# Fitting an antibody Fv to the PB1 domain of CLMP1

A binder must cover nonpolar surface without stranding the polar groups around it, which give up water when buried. On the PB1 domain of Arabidopsis thaliana CLMP1, this problem spans strands, loops and a helix, where aromatic and aliphatic side chains lie among charged residues and exposed backbone groups.

Target sequence: WRPLKFVYDHDIRLGQMPVNCRFKELREIVSSRFPSSKAVLIKYKDNDGDLVTITSTAELKLAESAADCILTKEPDTDKSDSVGMLRLHVVDV

Starting Fv: VH: QVQLVQSGAEVKKPGASVKVSCKASGYTFKYDASHWVRQAPGQGLEWMGYINPGFGDIKYNEKFKGKATMTSDTSASTAYMELSSLRSDDTAVYYCARVPPFMLSLTYWGQGTTVTVSS VL: DIVMTQSPSTLSASVGDRVTITCKASQSIGEFLAWYQQKPGKAPKLLISDASRLQSGVPSRFSGSGSGTEFTLTISSLQPDDFATYFCQQNLKMEMTFGQGTKLEIK

Modelled complex:
Amino acid sequence: WRPLKFVYDHDIRLGQMPVNCRFKELREIVSSRFPSSKAVLIKYKDNDGDLVTITSTAELKLAESAADCILTKEPDTDKSDSVGMLRLHVVDV
Amino acid sequence: QVQLVQSGAEVKKPGASVKVSCKASGYTFKYDASHWVRQAPGQGLEWMGYINPGFGDIKYNEKFKGKATMTSDTSASTAYMELSSLRSDDTAVYYCARVPPFMLSLTYWGQGTTVTVSS
Amino acid sequence: DIVMTQSPSTLSASVGDRVTITCKASQSIGEFLAWYQQKPGKAPKLLISDASRLQSGVPSRFSGSGSGTEFTLTISSLQPDDFATYFCQQNLKMEMTFGQGTKLEIK
């Protein structure tokens, strides 16, 4: 399982996501947590610092790969199987 | 309002088995993780494992492998834990607890099921 | 396994006191820590998640702090309803572990 930060407005919450999560499941679960909003988008920050909308499992895997790239700078000989923290921005349309 | 209701207290002899149920009401049981926590008399809390049927994931605390078997019936919003080959040191209160999807903490708790194993 | 160690094991206090309970992790867990309250004969109740995030419906006299390996639960003005056993719990790893508990008793 992958550790998460959910960023919504001024609020950041810790969470976790299975490494085999598909975008359909991500969308369903996020939508259930923000039912009063008109619509929400799920975004990640790319290498240029831009917020990029996630609309597919392939794009979710790109976001996960970016999180894992940060982790590879500090090998832990006892904890080498760690996955990177994924930061997901939940944004109102 | 979310409620977890567990099956009633059980008194068993050594060598028997017991199956504890935990039924959720007041929300949809699909992606939640169901955890089981043991508390022996006068003792602290001990994590036994979890089942997440929505993501097809099960994990046991190594201490309880071969003792505990966790299952679920998603259509009934019910999680189960079976304890086999009961011994007197299996006497405890067994709690179910739920972690909502993508959350970390044991947010909803059942009332507990007392299992007493005596000769 | 990540070992969680609470101190003290038992704490005697009076209504109105400020009390502090400490929890130490055997390795860094960031802010992946929860606090639970348990009264005799009852299930535990979640008080604090993310080391410091107060759960909905929990009185504001409860607060949590810390990160890494050291954490505290503070009750600013103890009320009669607060006499219970308190557990910390790490959730950085799926193999959750609890502290041994701190029993808060009336003096």

Binder residues are marked VH or VL, and numbering is sequential along each chain. Each variant is made from and compared with the baseline, the best design so far. None of these antibodies has been made or assayed; all structures and outcomes are computed.

In the starting model, VH Phe102 of CDR-H3 lies among nonpolar target residues and forms a backbone-to-backbone hydrogen bond with target Gln16. VH Phe55 of CDR-H2 covers target Pro18, while VH Leu104 and VL Phe32 meet at target Leu14.

## 1. VH Asp57Trp + VH Pro100Asp

This pair is predicted to destabilize the complex severely. VH Asp57 hydrogen-bonds to target Trp1 in the baseline, whereas the variant has no reliable binding geometry. Added bulk in CDR-H2 could be responsible, as could the loss of a proline that may shape CDR-H3 without steadily touching the target.

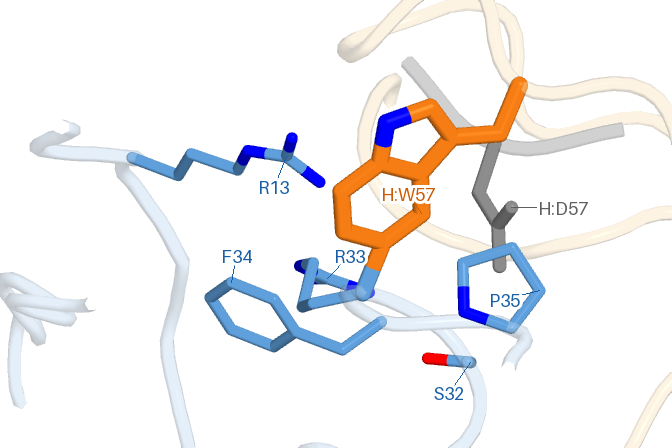
VH Asp57Trp near target Arg13, Arg33 and Phe34, with the old binder overlaid on the new pose, the old side chain gray, the new one orange and target residues blue. In every panel, a dashed line is a polar contact in that particular model; the text goes by what most predictions agree on, which may be fewer bonds.

## 2. VH Asp57Glu + VH Met103Leu

Predicted affinity is essentially unchanged, and the baseline stays. VH Glu57 keeps the hydrogen bond to target Trp1 and adds packing against it. VH Leu103 still meets target Arg33 but loses its backbone hydrogen bond to target Gln16, while VL Asn91 gains one. Gains and losses appear to cancel.

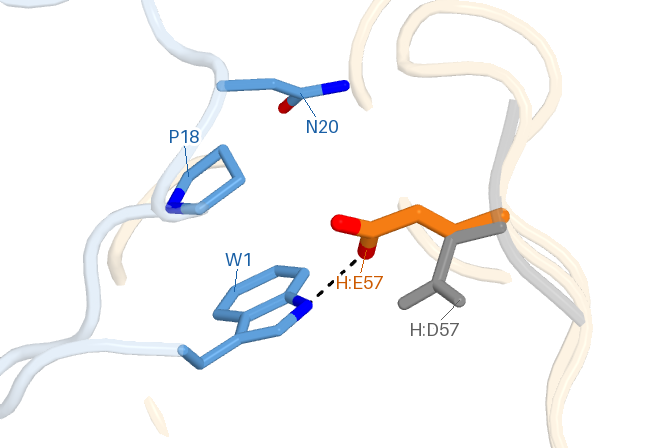
VH Asp57Glu beside target Trp1, Pro18 and Asn20.

## 3. VH Asn52Ile + VL Asn91Arg

The combination is computed to be unfavorable and is dropped. VH Ile52 rests against target Trp1, which asparagine only grazes, and VL Arg91 gains a backbone hydrogen bond to target Gln16. However, hydrogen bonds from VH Tyr31 to target Glu28 and from VH Met103 to target Gln16 disappear, which may outweigh the gains.

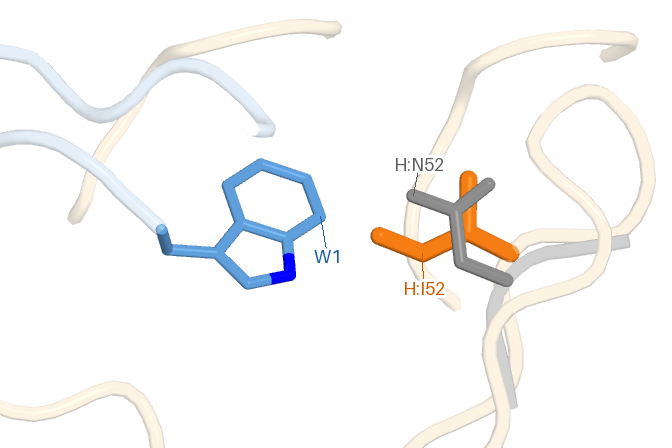
VH Asn52Ile beside target Trp1.

## 4. VH Met103Gln + VL Met94Pro

Predicted affinity increases slightly, and both replacements enter the baseline. VH Gln103 still lies against target Arg33, whose charged surroundings may suit an amide, and VL Pro94 still contacts target Trp1. Both positions lose contact with target Gln16.

Elsewhere, VH Tyr50 and VH Leu104 close around target Trp1, VH Phe55 reaches target Cys21, and VH Asp57 exchanges its hydrogen bond to target Trp1 for contact with target Val19. The extra packing may explain the small gain, but neither replacement can be credited alone.

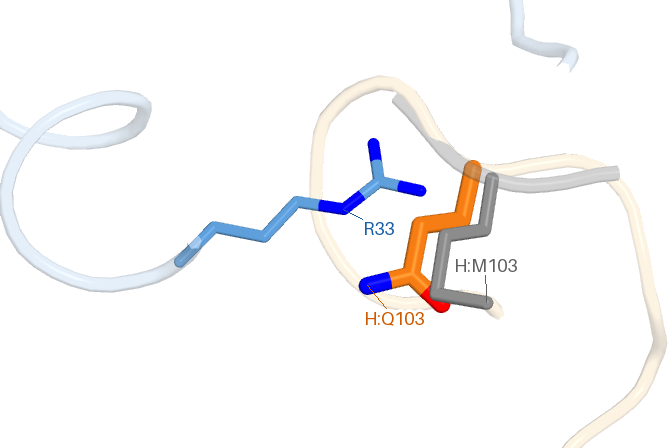
VH Met103Gln beside target Arg33.

## 5. VH Phe102Leu + VL Glu31Lys

These replacements are predicted to be very damaging. In the baseline, VH Phe102 contacts target Phe6, Met17, Pro18, Cys21, Leu26 and Ile29, while VL Glu31 only brushes target Leu14. The variant cannot be placed with confidence, and the effects of the smaller side chain and the charge reversal cannot be separated.

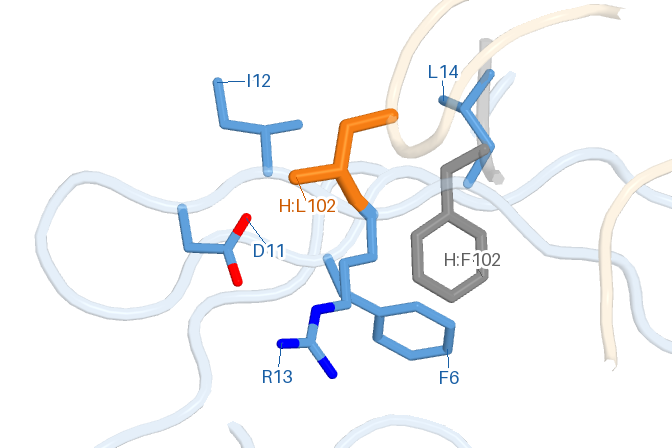
VH Phe102Leu near target Phe6, Asp11 and Leu14, with the old binder overlaid on the new pose.

## 6. VH Phe102Leu + VH Gln103Leu + VL Pro94Leu

Predicted affinity decreases sharply. The outgoing residues contact the target's nonpolar patch, Arg33 and Trp1, respectively, and no dependable arrangement emerges for the leucines. Altering CDR-H3 while removing a constraining proline from CDR-L3 may disturb how the two loops fit together.

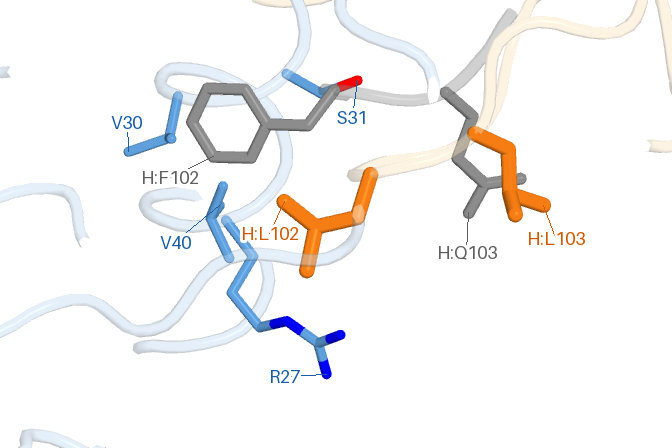
VH Phe102Leu + VH Gln103Leu near target Arg27, Val30 and Val40, with the old binder overlaid on the new pose.

## 7. VH Phe102Ser + VH Leu104Thr + VL Arg53Glu

This variant is computed to be highly unfavorable, and its position on the target is uncertain. Small hydroxyl-bearing side chains replace two hydrophobic contacts in CDR-H3. VL Arg53 also forms a salt bridge with target Asp11, which would probably repel glutamate. Any of these changes could account for the loss.

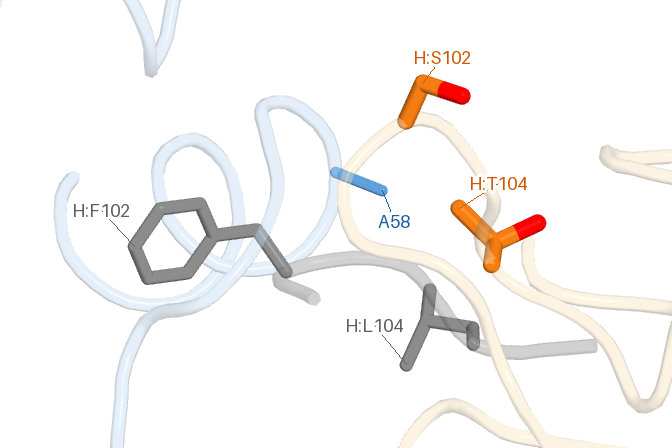
VH Phe102Ser + VH Leu104Thr near target Ala58, with the old binder overlaid on the new pose.

## 8. VH Phe55Leu + VH Asp57Gly + VL Lys93Gln

A large destabilization of the complex is predicted. The variant removes a ring lying against target Pro18, Cys21 and Glu25, a side chain touching target Val19, and the charge that pairs with target Asp81. Glycine may also loosen CDR-H2, but the new model is too uncertain to show which change matters.

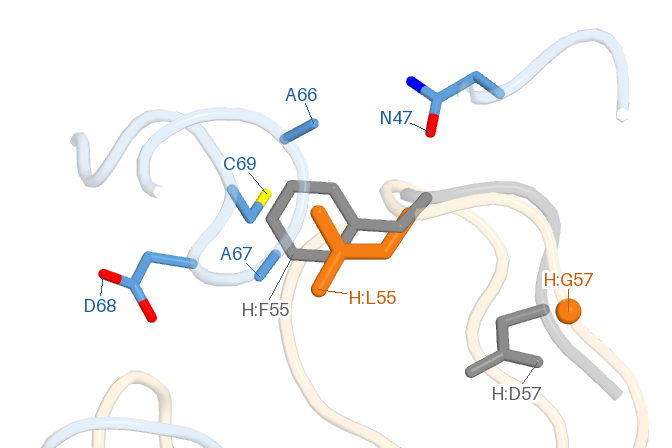
VH Phe55Leu + VH Asp57Gly near target Asn47, Ala66 and Asp68, with the old binder overlaid on the new pose.

## 9. VH Asp57Glu + VL Phe32Tyr + VL Pro94Met

The set is predicted to be tolerated without benefit, so the baseline stands. VL Tyr32 keeps contact with target Leu14 but loses target Pro3 and Met85. VH Glu57 leaves target Val19, and VL Met94 stays on target Trp1. A salt bridge from VH Lys30 to target Glu28 may help offset the lost packing.

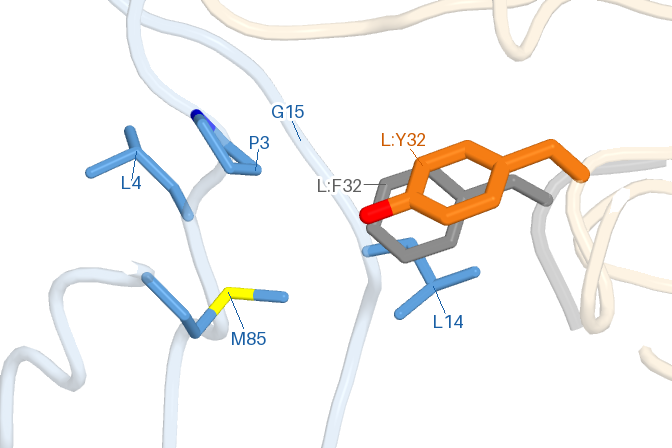
VL Phe32Tyr beside target Pro3, Leu14 and Met85.

## 10. VH Gly56His + VH Phe102Thr + VL Arg53Gln

Here predicted affinity decreases greatly, and the new contacts cannot be assigned reliably. Threonine offers much less nonpolar surface than phenylalanine, and glutamine cannot form the salt bridge to target Asp11. VH Gly56 makes no lasting target contact, though replacing it could strain its loop.

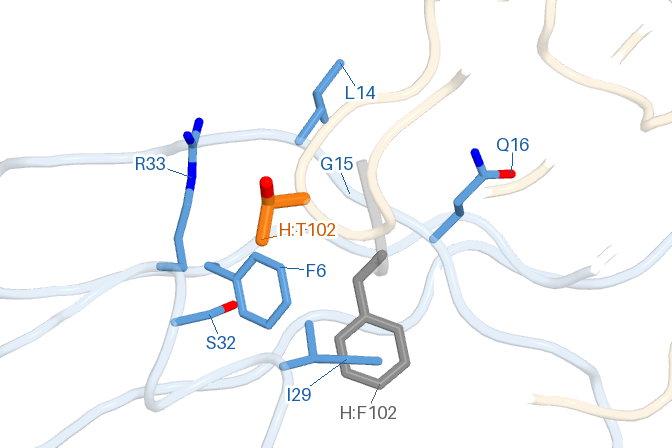
VH Phe102Thr among target Phe6, Gln16, Ile29 and Arg33.

## 11. VL Asp50Trp + VL Lys93Phe + VL Met96Trp

These three aromatics are predicted to destabilize the complex strongly. In the baseline, VL Asp50 hydrogen-bonds to the backbone of target Leu14, VL Lys93 pairs with target Asp81, and VL Met96 touches target Trp1. Crowding or lost polar interactions may explain why the variant finds no well-defined fit.

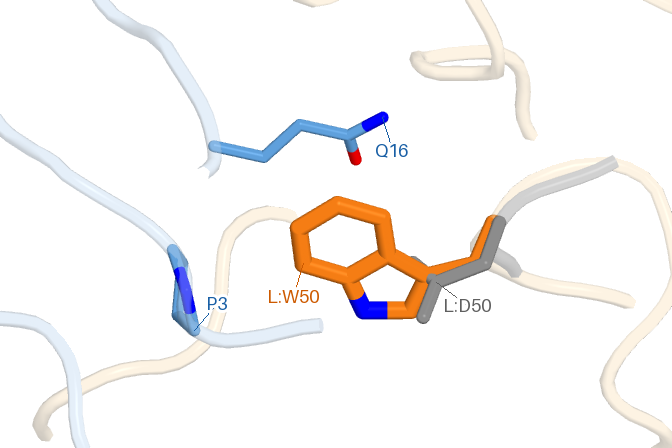
VL Asp50Trp near target Pro3 and Gln16, with the old binder overlaid on the new pose.

## 12. VH Pro53Ala + VH Asp57Glu + VH Phe102Leu

This variant is predicted to be advantageous and becomes the baseline. Where aspartate touches target Val19, the longer VH Glu57 hydrogen-bonds to that residue's backbone and lies against target Pro18. VH Leu102 gives up target Met17, Cys21 and Leu26 but retains target Phe6, Pro18 and Ile29, along with the backbone bond to target Gln16.

VH position 53 has no steady target contact before or after, although alanine might let CDR-H2 settle differently. Leucine at VH 102 is evidently acceptable here, so the losses in variants 5 and 6 probably depend on its accompanying replacements.

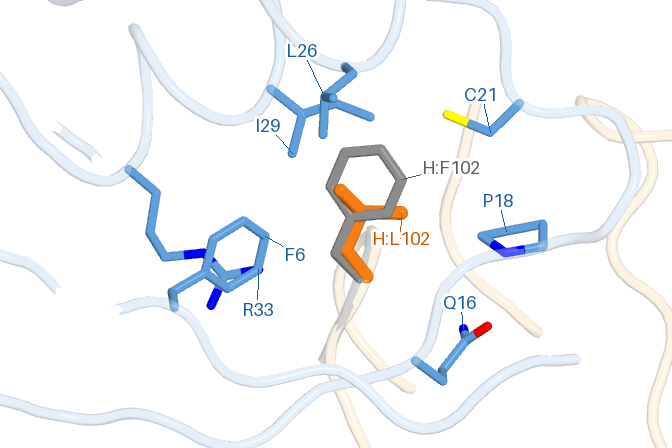
VH Phe102Leu among target Phe6, Gln16, Pro18 and Ile29.

## 13. VH Gln103Met + VL Pro94Met

Restoring both methionines is computed to be neutral, and neither is kept. They contact target Arg33 and Trp1, respectively, just as the outgoing residues do. The slight advantage seen in variant 4 thus seems to depend on context.

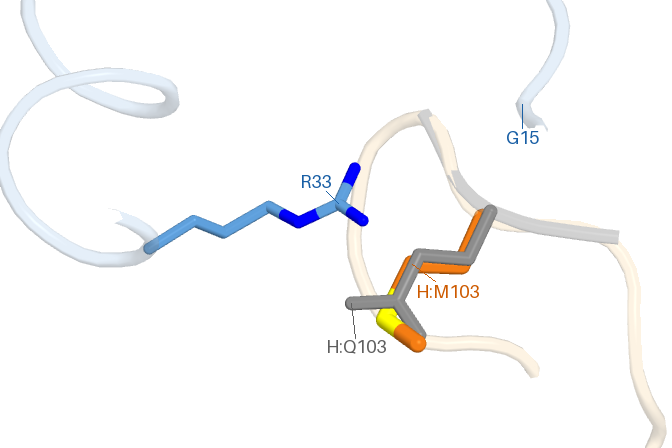
VH Gln103Met beside target Gly15 and Arg33.

## 14. VH Thr107His + VL Pro94Gln

The pair is predicted to stabilize the complex slightly and is carried forward. VL Gln94 rests on target Trp1 as proline does, and neither residue at VH 107 touches the target consistently. The contacts do not explain this gain.

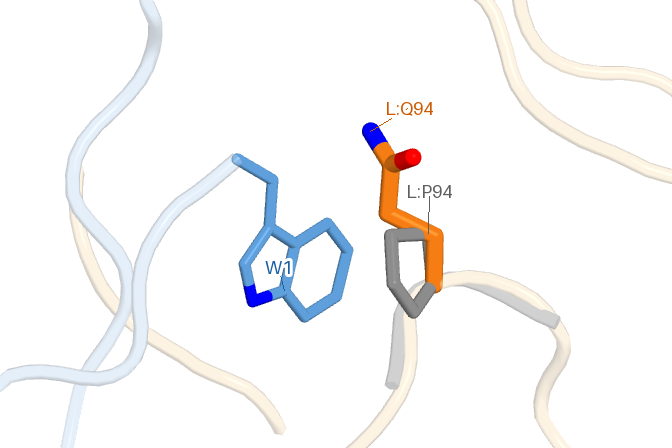
VL Pro94Gln beside target Trp1.

## 15. VL Asn91Met + VL Lys93Trp

The outcome is computed to be strongly unfavorable. Both outgoing residues only skim target Trp1 in this baseline, yet the variant has no trustworthy binding mode. Bulkier, nonpolar side chains may alter the shape of CDR-L3 or its packing within the Fv.

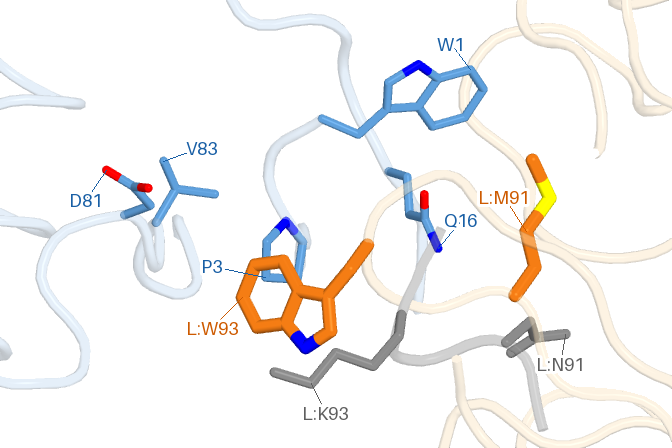
VL Asn91Met + VL Lys93Trp near target Trp1, Pro3, Gln16 and Asp81.

## 16. VH Phe55Leu + VL Lys93Arg

Predicted affinity decreases steeply, with no secure placement for the variant. VH Phe55 covers target Pro18, Cys21 and Glu25 and makes a backbone hydrogen bond to target Asn20. Since arginine preserves lysine's charge, the lost ring is the likelier cause. Still, both this variant and variant 8 also replace VL Lys93, so neither isolates it.

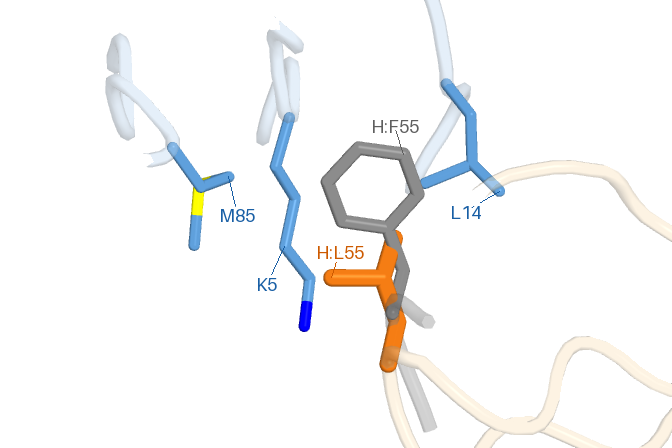
VH Phe55Leu near target Lys5, Leu14 and Met85, with the old binder overlaid on the new pose.

## 17. VH Leu102Gln + VH Leu104Ser

This pair is predicted to be severely damaging. VH Leu102 occupies the target's nonpolar patch, and VH Leu104 covers target Trp1, Leu14, Gly15 and Gln16. The new contacts are unresolved, but polar side chains here would probably pay for shedding water while providing poorer packing.

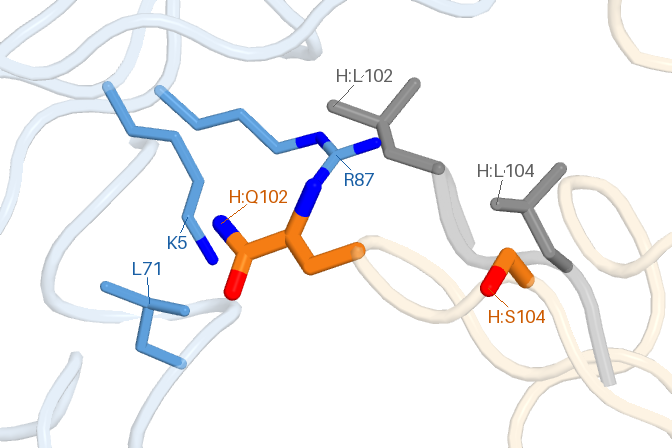
VH Leu102Gln + VH Leu104Ser near target Lys5, Leu71 and Arg87, with the old binder overlaid on the new pose.

## What the target asks of a binder

The best design is variant 14, whose predicted affinity is far higher than that of the starting Fv. It carries VH Pro53Ala + VH Asp57Glu + VH Phe102Leu + VH Met103Gln + VH Thr107His + VL Met94Gln.

Final Fv: VH: QVQLVQSGAEVKKPGASVKVSCKASGYTFKYDASHWVRQAPGQGLEWMGYINAGFGEIKYNEKFKGKATMTSDTSASTAYMELSSLRSDDTAVYYCARVPPLQLSLHYWGQGTTVTVSS VL: DIVMTQSPSTLSASVGDRVTITCKASQSIGEFLAWYQQKPGKAPKLLISDASRLQSGVPSRFSGSGSGTEFTLTISSLQPDDFATYFCQQNLKQEMTFGQGTKLEIK

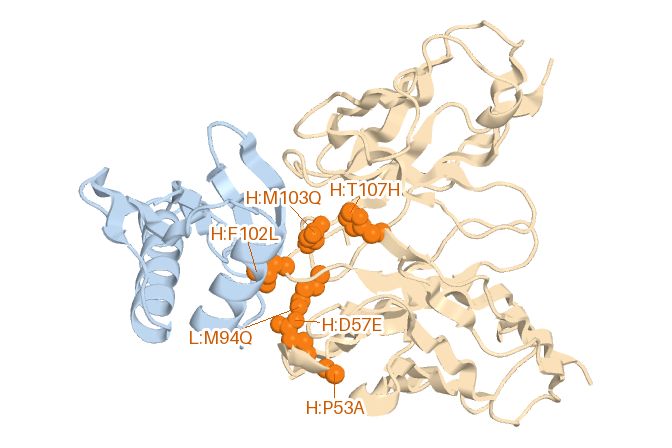
The final complex, with the target pale blue, the binder pale orange and side chains that differ from the start as orange spheres.

The predictions favor a hydrophobic center: leucine or phenylalanine at VH 102 against target Phe6, Pro18 and Ile29, leucine at VH 104 along the target strand from Leu14 to Gln16, and phenylalanine at VH 55 over target Pro18 and Cys21. VH Tyr50, VL Gln94 and VL Met96 help enclose target Trp1.

Around this center, the favored model pairs polar groups with the target backbone. VH Glu57 bonds to target Val19, the main chain of VH 102 to target Gln16, VL Asp50 to target Leu14, and VL Arg53 to target Ile12, with a salt bridge to target Asp11. There is more latitude at VH 103, which accepts glutamine or methionine, and at VL 94, which accepts either of these or proline.

Because replacements always come in groups, the cautions are inferences. The predictions argue against polar residues at VH 102 and 104, losing the ring at VH 55 or the positive charge at VL 53, and adding bulk at VL 50, 91 or 96. They also favor retaining VL Lys93, since every variant that replaces it is computed to be highly unfavorable.